Our target is the ATP pyrophosphatase domain of GMP synthase [glutamine-hydrolyzing] subunit B from Halobacterium salinarum. The site runs along a helix bearing both charged and hydrophobic side chains, and spreads onto the neighbouring strands and loops.

The target sequence is: VDVDSFVEDARAEISEALGDETAIIALSGGVDSSTAAALAYEAVGDQLVPVYVDTGLMRKGETDEIREVFDYMDSLRVVDASDRFFDELAGVTDPEEKRHAIGEQFIREFETVAEEVDATQLVQGTIYPDRIESEGTIKSHHNVGGLPERVGFEGIVEPMRDLYKDEVREVARHLGLEEIISER

We start from this three-helix minibinder of 63 residues: MYELLRTLKLARKARRNGDEELLEELKDIAFDQYSEFMRNQFGIEIENADIQNKALDRLIESR

Structure prediction before any mutation:
């Protein structure tokens, strides 16, 4: 796929899908979420609120890298949640329970920001392999199509849903995100 | 992750309305969505269903 054409088409798709609504995206520190955030911000500016939750468990220096890379986004929210994560992990000895405490607290932090900014749309860095895996596990339409759409987020935008990982990396390079790209 | 957030909000509403049948259906849906979230966000595979169900119960009851 021609990267220039993809980026132009993605910006148009994102702008049309979001209209004037506020959108939120969780930055995981990986190339997928970072690339999706950059695409959406180019399309709608501060209508996108990128959220990075610093759990205190990140790679050394990762939070500073996120701040530097995305400093140009006025809407960026960096949530310093390390004390809250450590409080939830205090006294937890089972590794599986630790993993769930991490996931639970992340969801709480993200939901808090989404409420603060009144976000009605979600942007995700979903890529094609993710869709194949998800669709392969869904067996019943009543479970997928029966959920009311008006509760919580009203819609989702997945601008890279047809891309493979190598293509996402090409888009990321095009957008100047080389420091986020992981070949490791 | 957006599917999980939607399902959690619906489950909270079902709980508040006393709709136990819908709540259980939504918890089953959220179970798979939570596993996908943990894998995508943290690279973590979840293997203990009892612990995962308790985590979902806490998330639903927290709001």
């Amino acid at each position: 796929v021609d990267v220039d054409s993809f980026v132009e088409d993605a910006r148009a798709e994102i702008s049309e899908a979001l209209g004037d609504e506020t959108a939120i995206i969780a930055l995981s520190g990986g190339v997928d979420s970072s690339t999706a955030a950059a695409l959406a911000y180019e399309a709608v500016g501060d209508q996108l609120v990128p959220v990075y939750v610093d759990t205190g468990l990140m790679r050394k220096g990762e939070t500073d890298e996120i701040r530097e890379v995305f400093d140009y986004m006025d809407s960026l929210r960096v949530v310093d949640a390390s004390d809250r994560f450590f409080d939830e992990l205090a006294g937890v000895t089972d590794p599986e329970e630790k993993r769930h405490a991490i996931g639970e607290q992340f969801i709480r932090e993200f939901e808090t920001v989404a409420e603060e900014v009144d976000a009605t749309q979600l942007v995700q860095g979903t890529i094609y392999p993710d869709r194949i895996e998800s669709e392969g596990t869904i067996k019943s339409h009543h479970n997928v199509g029966g959920l009311p759409e008006r509760v919580g987020f009203e819609g989702i935008v997945e601008p890279m849903r047809d891309l493979y990982k190598d293509e996402v990396r090409e888009v990321a390079r095009h957008l100047g995100l080389e420091e986020i790209i992981s070949e490791r | 992750m957006y599917e999980l957030l939607r399902t959690l909000k619906l489950a909270r509403k079902a709980r508040r309305n006393g709709d136990e049948e819908l709540l259980e259906e939504l918890k089953d849906i959220a179970f798979d969505q939570y596993s996908e979230f943990m894998r995508n966000q943290f690279g973590i595979e979840i293997e203990n269903a009892d612990i995962q169900n308790k985590a979902l119960d806490r998330l639903i009851e927290s709001r």

Every structure here is predicted, and every verdict on binding is computed from those structures rather than measured.

At the outset, the binder's first helix lays L4 and L5 against target I107, F110 and E111. Its second sets Y34 against target H100 and I107, and gathers F37, Q41 and F42 around target F106. The following loop meets target E96, and the third helix runs back past target H100 and E104. Each step edits the working design, meaning the best one so far.

If we make R12S/E25D/Y34Q/A55R, do we lose affinity? Yes, predicted affinity falls steeply, and we keep the starting design. There, binder R12 forms a salt bridge with target E111, Y34 hydrogen-bonds to target H100, and A55 rests on target H100 and E104, while E25 has no regular partner. The variant cannot be placed reliably. Removing both a salt bridge and an aromatic ring is a plausible cause, but we cannot apportion blame.

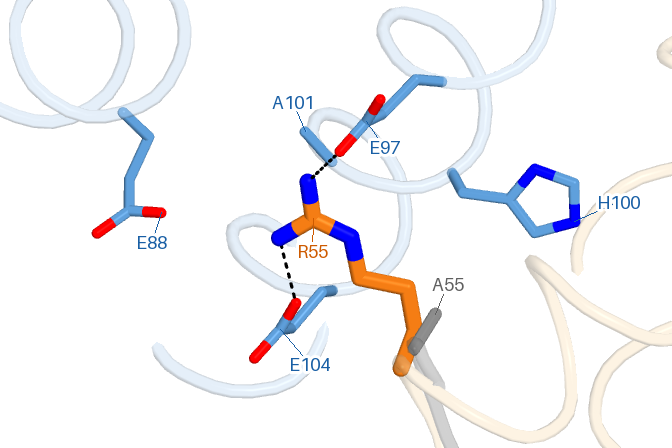
A55R is shown near target E97, H100 and E104, with the old side chain gray, the new one orange and target residues blue. Here and below, any dashes link polar atoms that lie close in one sampled model; the text goes by what most predictions agree on, which may be fewer bonds.

How should we rate Y34F/I46L/N48D/I51L for affinity: positive, negative or null? Strongly positive, the prediction says, and all four edits enter the working design. Without its hydroxyl, binder F34 leaves target H100 and lies over G103 and E104. Binder D48 adds a backbone hydrogen bond with target H100, L46 extends its contact to target R99, and L51 keeps the isoleucine's partners. Glycine leaves a shallow hollow on a helix, which may suit a plain ring, though no edit is tested alone.

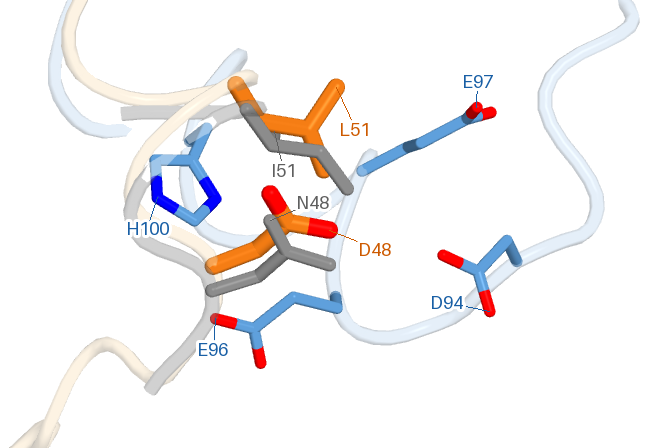
I51L and N48D are shown with target D94, E96, E97 and H100.

What verdict describes the binding consequence of E25D? None, as far as predicted, so E25 stays. The shorter aspartate touches and hydrogen-bonds to target H141, whereas the glutamate on the binder's second helix has no lasting partner. A new contact, we see, need not improve a design.

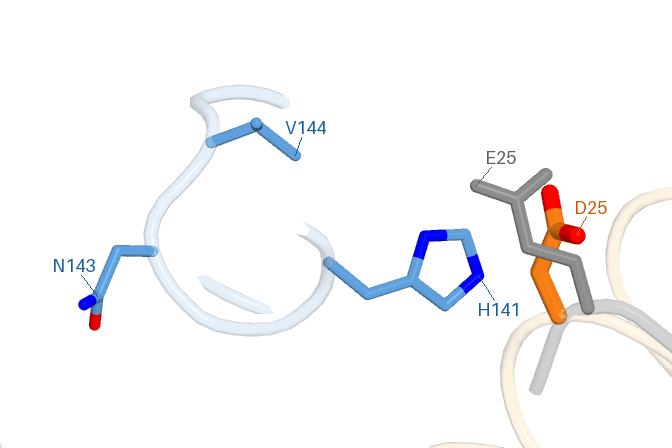
E25D is shown beside target H141, N143 and V144.

Which binds more tightly, the L22R/E47Q variant or the working design? The variant is predicted to, and we carry it forward. In the binder's loop, E47 makes a backbone hydrogen bond with target E96, bringing like charges together. Glutamine keeps the bond and drops the charge, so relief of repulsion is a reasonable inference. Binder position 22 merely gives up a glancing touch on target L147.

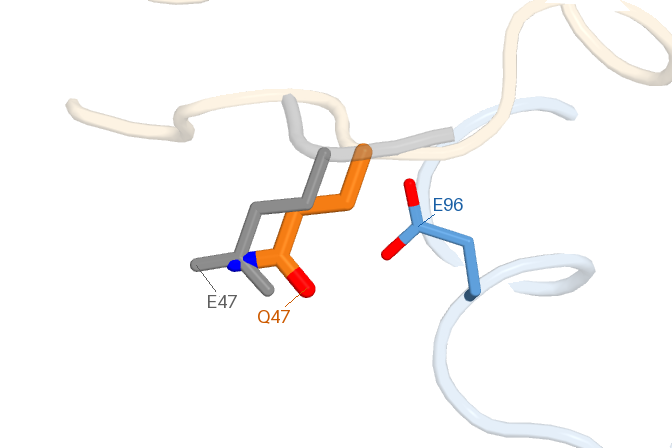
E47Q is shown next to target E96.

Does R6K/K13R/Q41F give us a binder at least as good as the working design? Yes, it slightly surpasses it in predicted binding, and we adopt it. Binder Q41 meets only target F106, while F41 also reaches target A26, L27 and S28, apparently filling a largely hydrophobic recess. Losses may offset this: binder position 13 gives up its salt bridge to target E149, and position 6 trades contact with target V151 for a brush against F153.

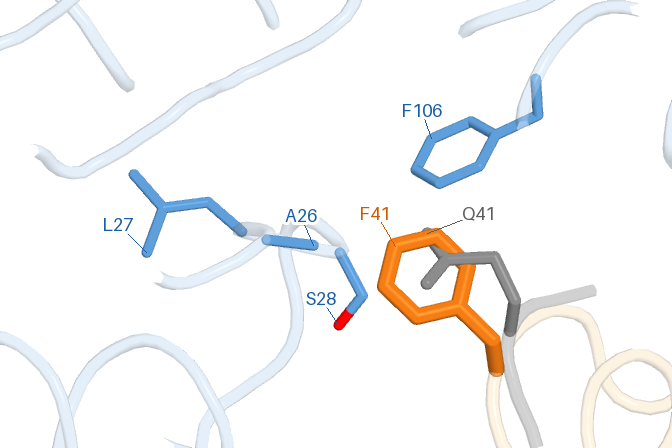
Q41F is shown among target A26, L27, S28 and F106.

Is it true that L5F/R63Y leaves binding unaffected? No, predicted binding drops, and neither edit is kept. Binder F5 meets the same target residues as leucine: I107, F110, E111 and F153. At the binder's end, however, R63 forms salt bridges with target E111 and E115 and a hydrogen bond to T112, whereas tyrosine only skims them. This acidic patch probably prefers a positive charge, though the bulkier F5 may also cost something.

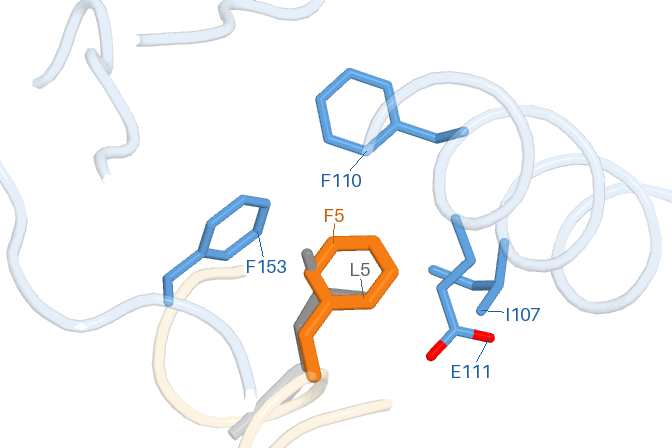
L5F is shown with target I107, F110, E111 and F153.

If we make L10K/Q47K/D48N, do we lose affinity? No, predicted affinity is kept, but without a gain the working design stands. Binder K10 settles against target G146, E149 and V151, where leucine only grazes V144. Binder K47 retains the backbone bond with target E96 without forming a salt bridge, and N48 loses the bond with target H100. These changes may cancel, or each may matter little.

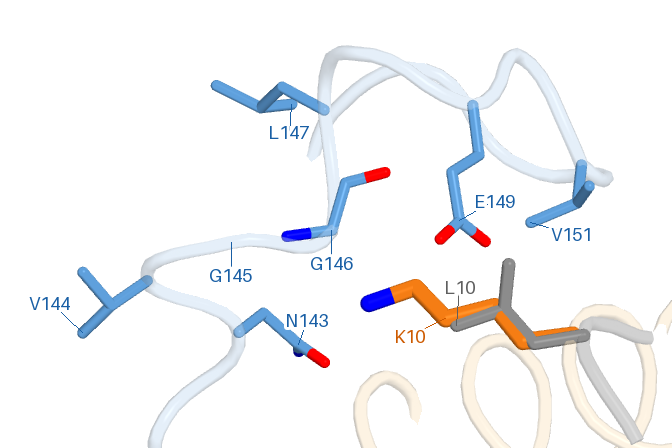
L10K is shown beside the target stretch that includes V144, G146, E149 and V151.

Is D32Y positive, negative or null for affinity? Negative, by the prediction, so we keep D32. This aspartate on the binder's second helix has no consistent target contact, while tyrosine hydrogen-bonds to target S134 and leans on T137 and I138. Elsewhere, binder Y2 and L5 both lose target F153. Perhaps the new foothold pulls the first helix out of a better seat.

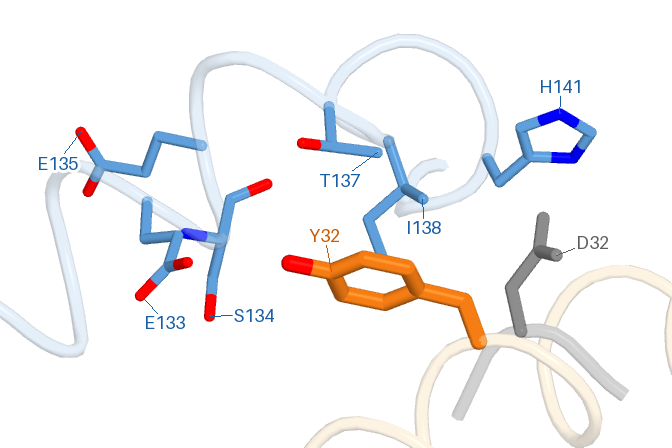
D32Y is shown near target S134, T137 and I138.

What does K9A/L10K/A55K/L56V bring to binding? Improvement, predicted to be slight, and the set joins the working design. On the binder's third helix, K55 adds a salt bridge to target E104, which alanine can only touch, and lies along H100. Binder K10 meets target E149 and V151, A9 keeps target V151 but loses G152, and position 56 stays off the interface. Lysines near acidic residues plausibly help, although L10K also belongs to an earlier neutral set.

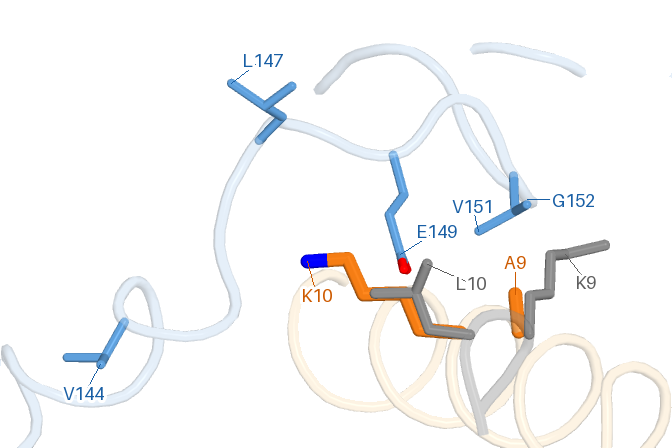
L10K and K9A are shown with target V144, E149, V151 and G152.

Which holds the target more tightly, Y2M/F34H/L46N or the working design? The working design, by a wide predicted margin, so it stays. Its Y2 nestles among target L122, F153, G155 and I156, its F34 covers target G103 and E104, and its L46 rests on target R99 and H100. The variant has no trustworthy placement to inspect. Removing one ring and making two hydrophobic positions more polar may weaken several anchors together.

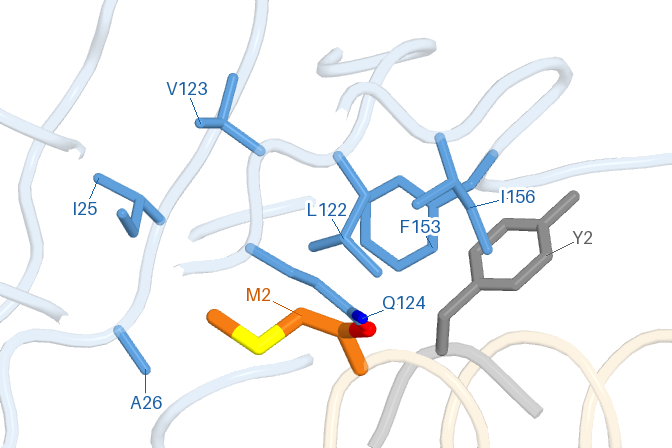
Y2M is shown among target L122, Q124, F153 and I156.

If the working design sets the bar, does K6V/F41M/F42L clear it? No, it falls short in predicted binding and is set aside. Binder K6 hydrogen-bonds to the backbone of target E149, V151 and F153, which a valine side chain cannot do. Binder M41 loses target L27, and L42 loses target I102. Either the missing bonds or the thinner packing around target F106 could account for the drop.

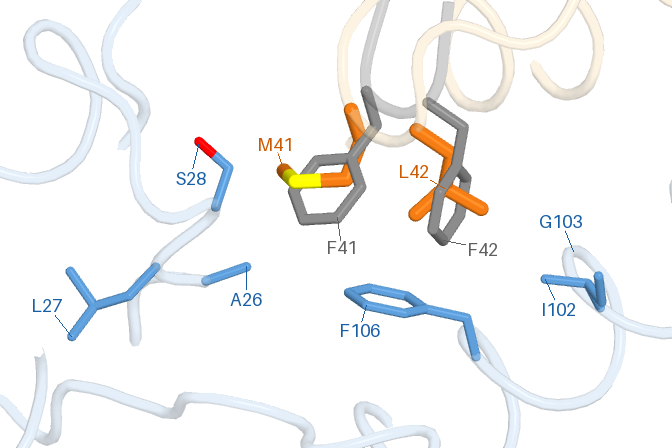
F41M and F42L are shown with target A26, L27, S28, I102 and F106.

Would L5F/K10Y/F41E/K55S leave binding as it is? No, binding is predicted to drop, and we keep none of it. Binder E41 brings a charge to the recess that phenylalanine fills, and scarcely reaches target S28 and F106. Binder S55 replaces the salt bridge to target E104 with a hydrogen bond, and F5 loses target I107. Together these probably outweigh Y10's contacts with target V144, L147 and V151.

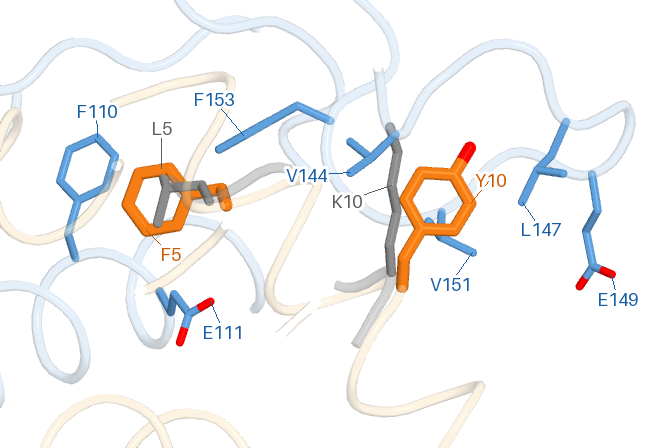
L5F and K10Y are shown with target F110, E111, V144, L147, V151 and F153.

If we make L8R/F41M, do we lose affinity? Yes, predicted affinity falls sharply, and the working design stands. Binder L8 lightly touches target I107 and E111, and F41 fills the recess beside target F106; no dependable arrangement emerges for the variant. F41M also appears in a milder loss, which casts suspicion on arginine at position 8, but the accompanying edits differ, so this remains a guess.

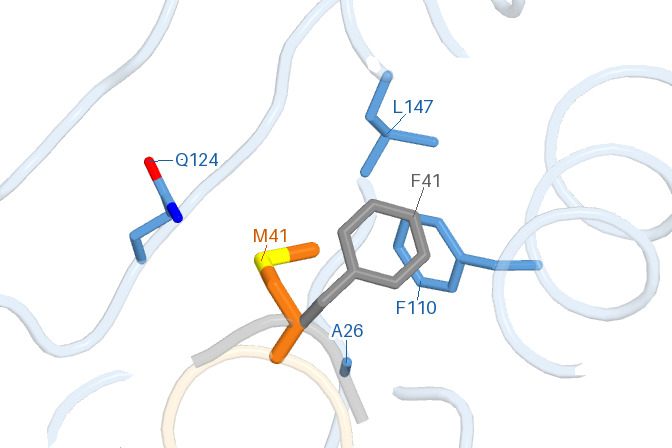
F41M is shown with the old binder laid onto the new pose, near target A26, F110, Q124 and L147.

How does K10A/F37Y/Q47D/L51A rate for affinity: positive, negative or null? Strongly negative in the prediction, so we discard it. Binder D47 puts a negative charge back beside target E96. Binder A51 loses target E96 and E97, and A10 loses target V151. Binder Y37 gains a hydrogen bond to the backbone of target G103 but leaves F106. Repulsion and lost packing probably act together.

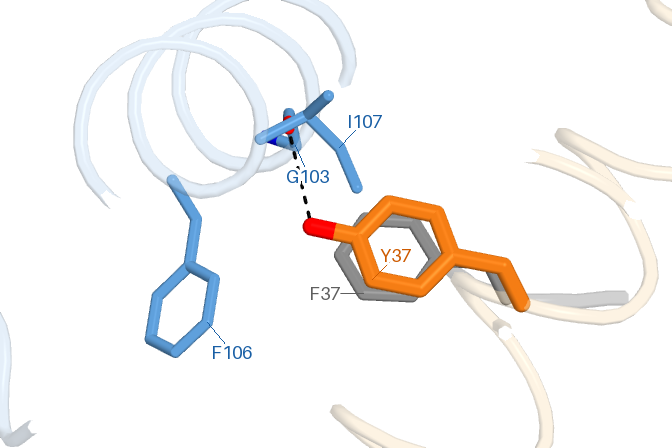
F37Y is shown against target G103, F106 and I107.

What verdict sums up the effect of D50E/Q52A on binding? None, as modelled, and the working design is unchanged. On the binder's third helix, position 50 has no stable target partner with either acid. Alanine at 52 gives up most of glutamine's contact with target H100, suggesting that this contact is dispensable.

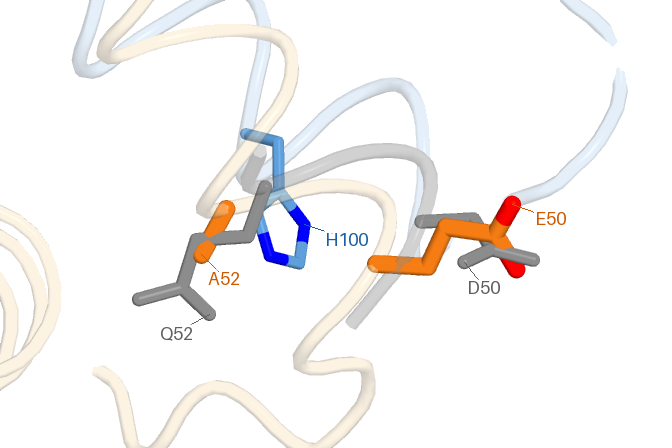
Q52A and D50E are shown with target H100.

Between E20I and the working design, which binds more tightly? E20I, by a small predicted margin, and we take it. Neither side chain at this position on the binder's second helix holds a contact with the target. Binder R13 does gain contact with target E149, but the contacts offer no direct explanation.

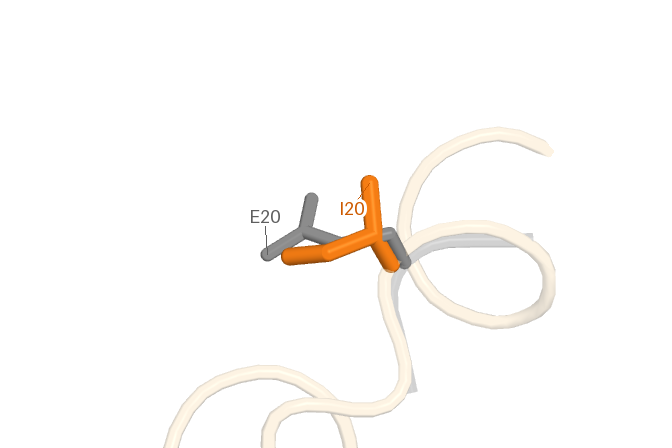
E20I is shown with no target residue close enough to draw.

Is T7S at least as good as the working design? Yes, it matches it in predicted binding, and with no gain T7 stays. Neither threonine nor serine here on the first helix engages the target consistently. Binder E3 and K10 gain hydrogen bonds with target H142 while R13 loses target E149, with no evident net effect.

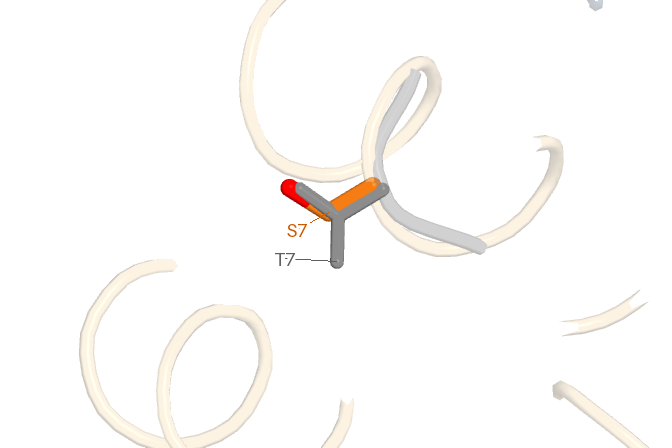
T7S is shown with no target residue near enough to appear.

Is it true that E25R/F31V/Q52A leaves binding unaffected? No, predicted binding rises slightly, and we keep all three edits. Binder positions 25 and 31 lack persistent target contacts before and after, and A52 again only brushes target H100. Elsewhere, binder R22 gains a salt bridge with target E149, while F42 loses target I102. A more positive binder may suit this acidic surface, but the cause is not isolated.

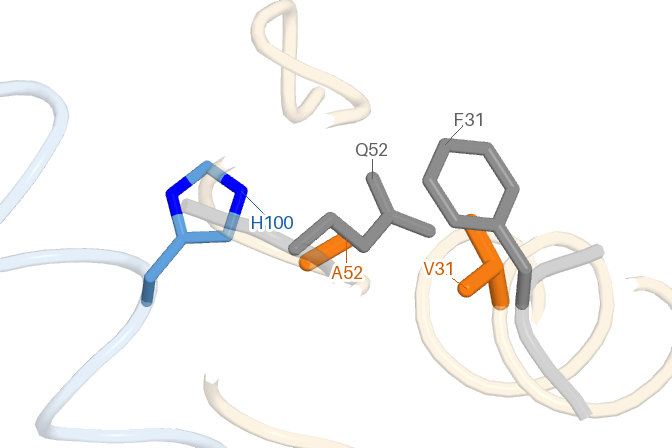
Q52A and F31V are shown with target H100.

This working design is the best overall, predicted to bind far better than the start, and its interface is modelled with confidence. Its sequence is: MYELLKTLAKARRARRNGDIERLERLKDIAVDQFSEFMRNFFGIELQDADLANKKVDRLIESR

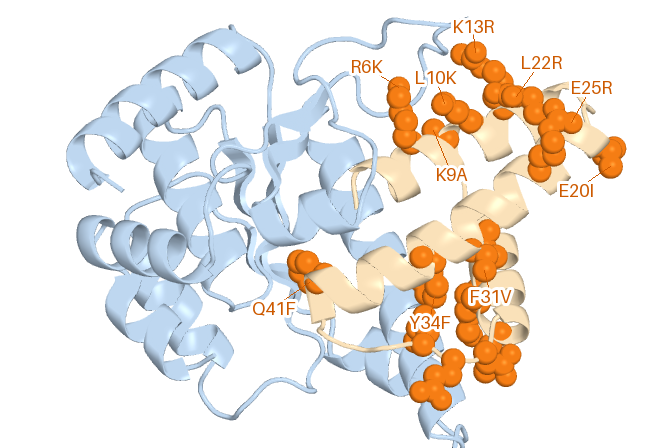
The whole final complex is shown with the target pale blue, the binder pale orange and the side chains that differ from the start as orange spheres.

What, then, does this target want from a binder? The predictions favor a hydrophobic centre: binder F34 and M38 over target G103, F37 and F42 on target F106, and F41 reaching target A26, L27 and S28. Beside it, binder M1 and Y2 make backbone hydrogen bonds with target Q124, Y2 and L5 cover the patch around target F153, and leucines at 46 and 51 flank target H100.

Around that centre, they favor positive side chains facing the target's acids: binder K55 and R58 at target E104, R12 at target E111, R63 at target E115, and R13 and R22 at target E149. Binder K6 donates hydrogen bonds to the target's loop backbone, and neutral glutamine suits position 47.

They disfavor sets of edits that put an acid at binder position 47, glutamine or histidine at 34, methionine or glutamate at 41, or phenylalanine at 5, though grouped edits leave each individual preference an inference. Extra contacts at the rim bring no predicted benefit from E25D and a loss from D32Y, so the predictions favor keeping the central packing and matched charges over simply touching more of the target.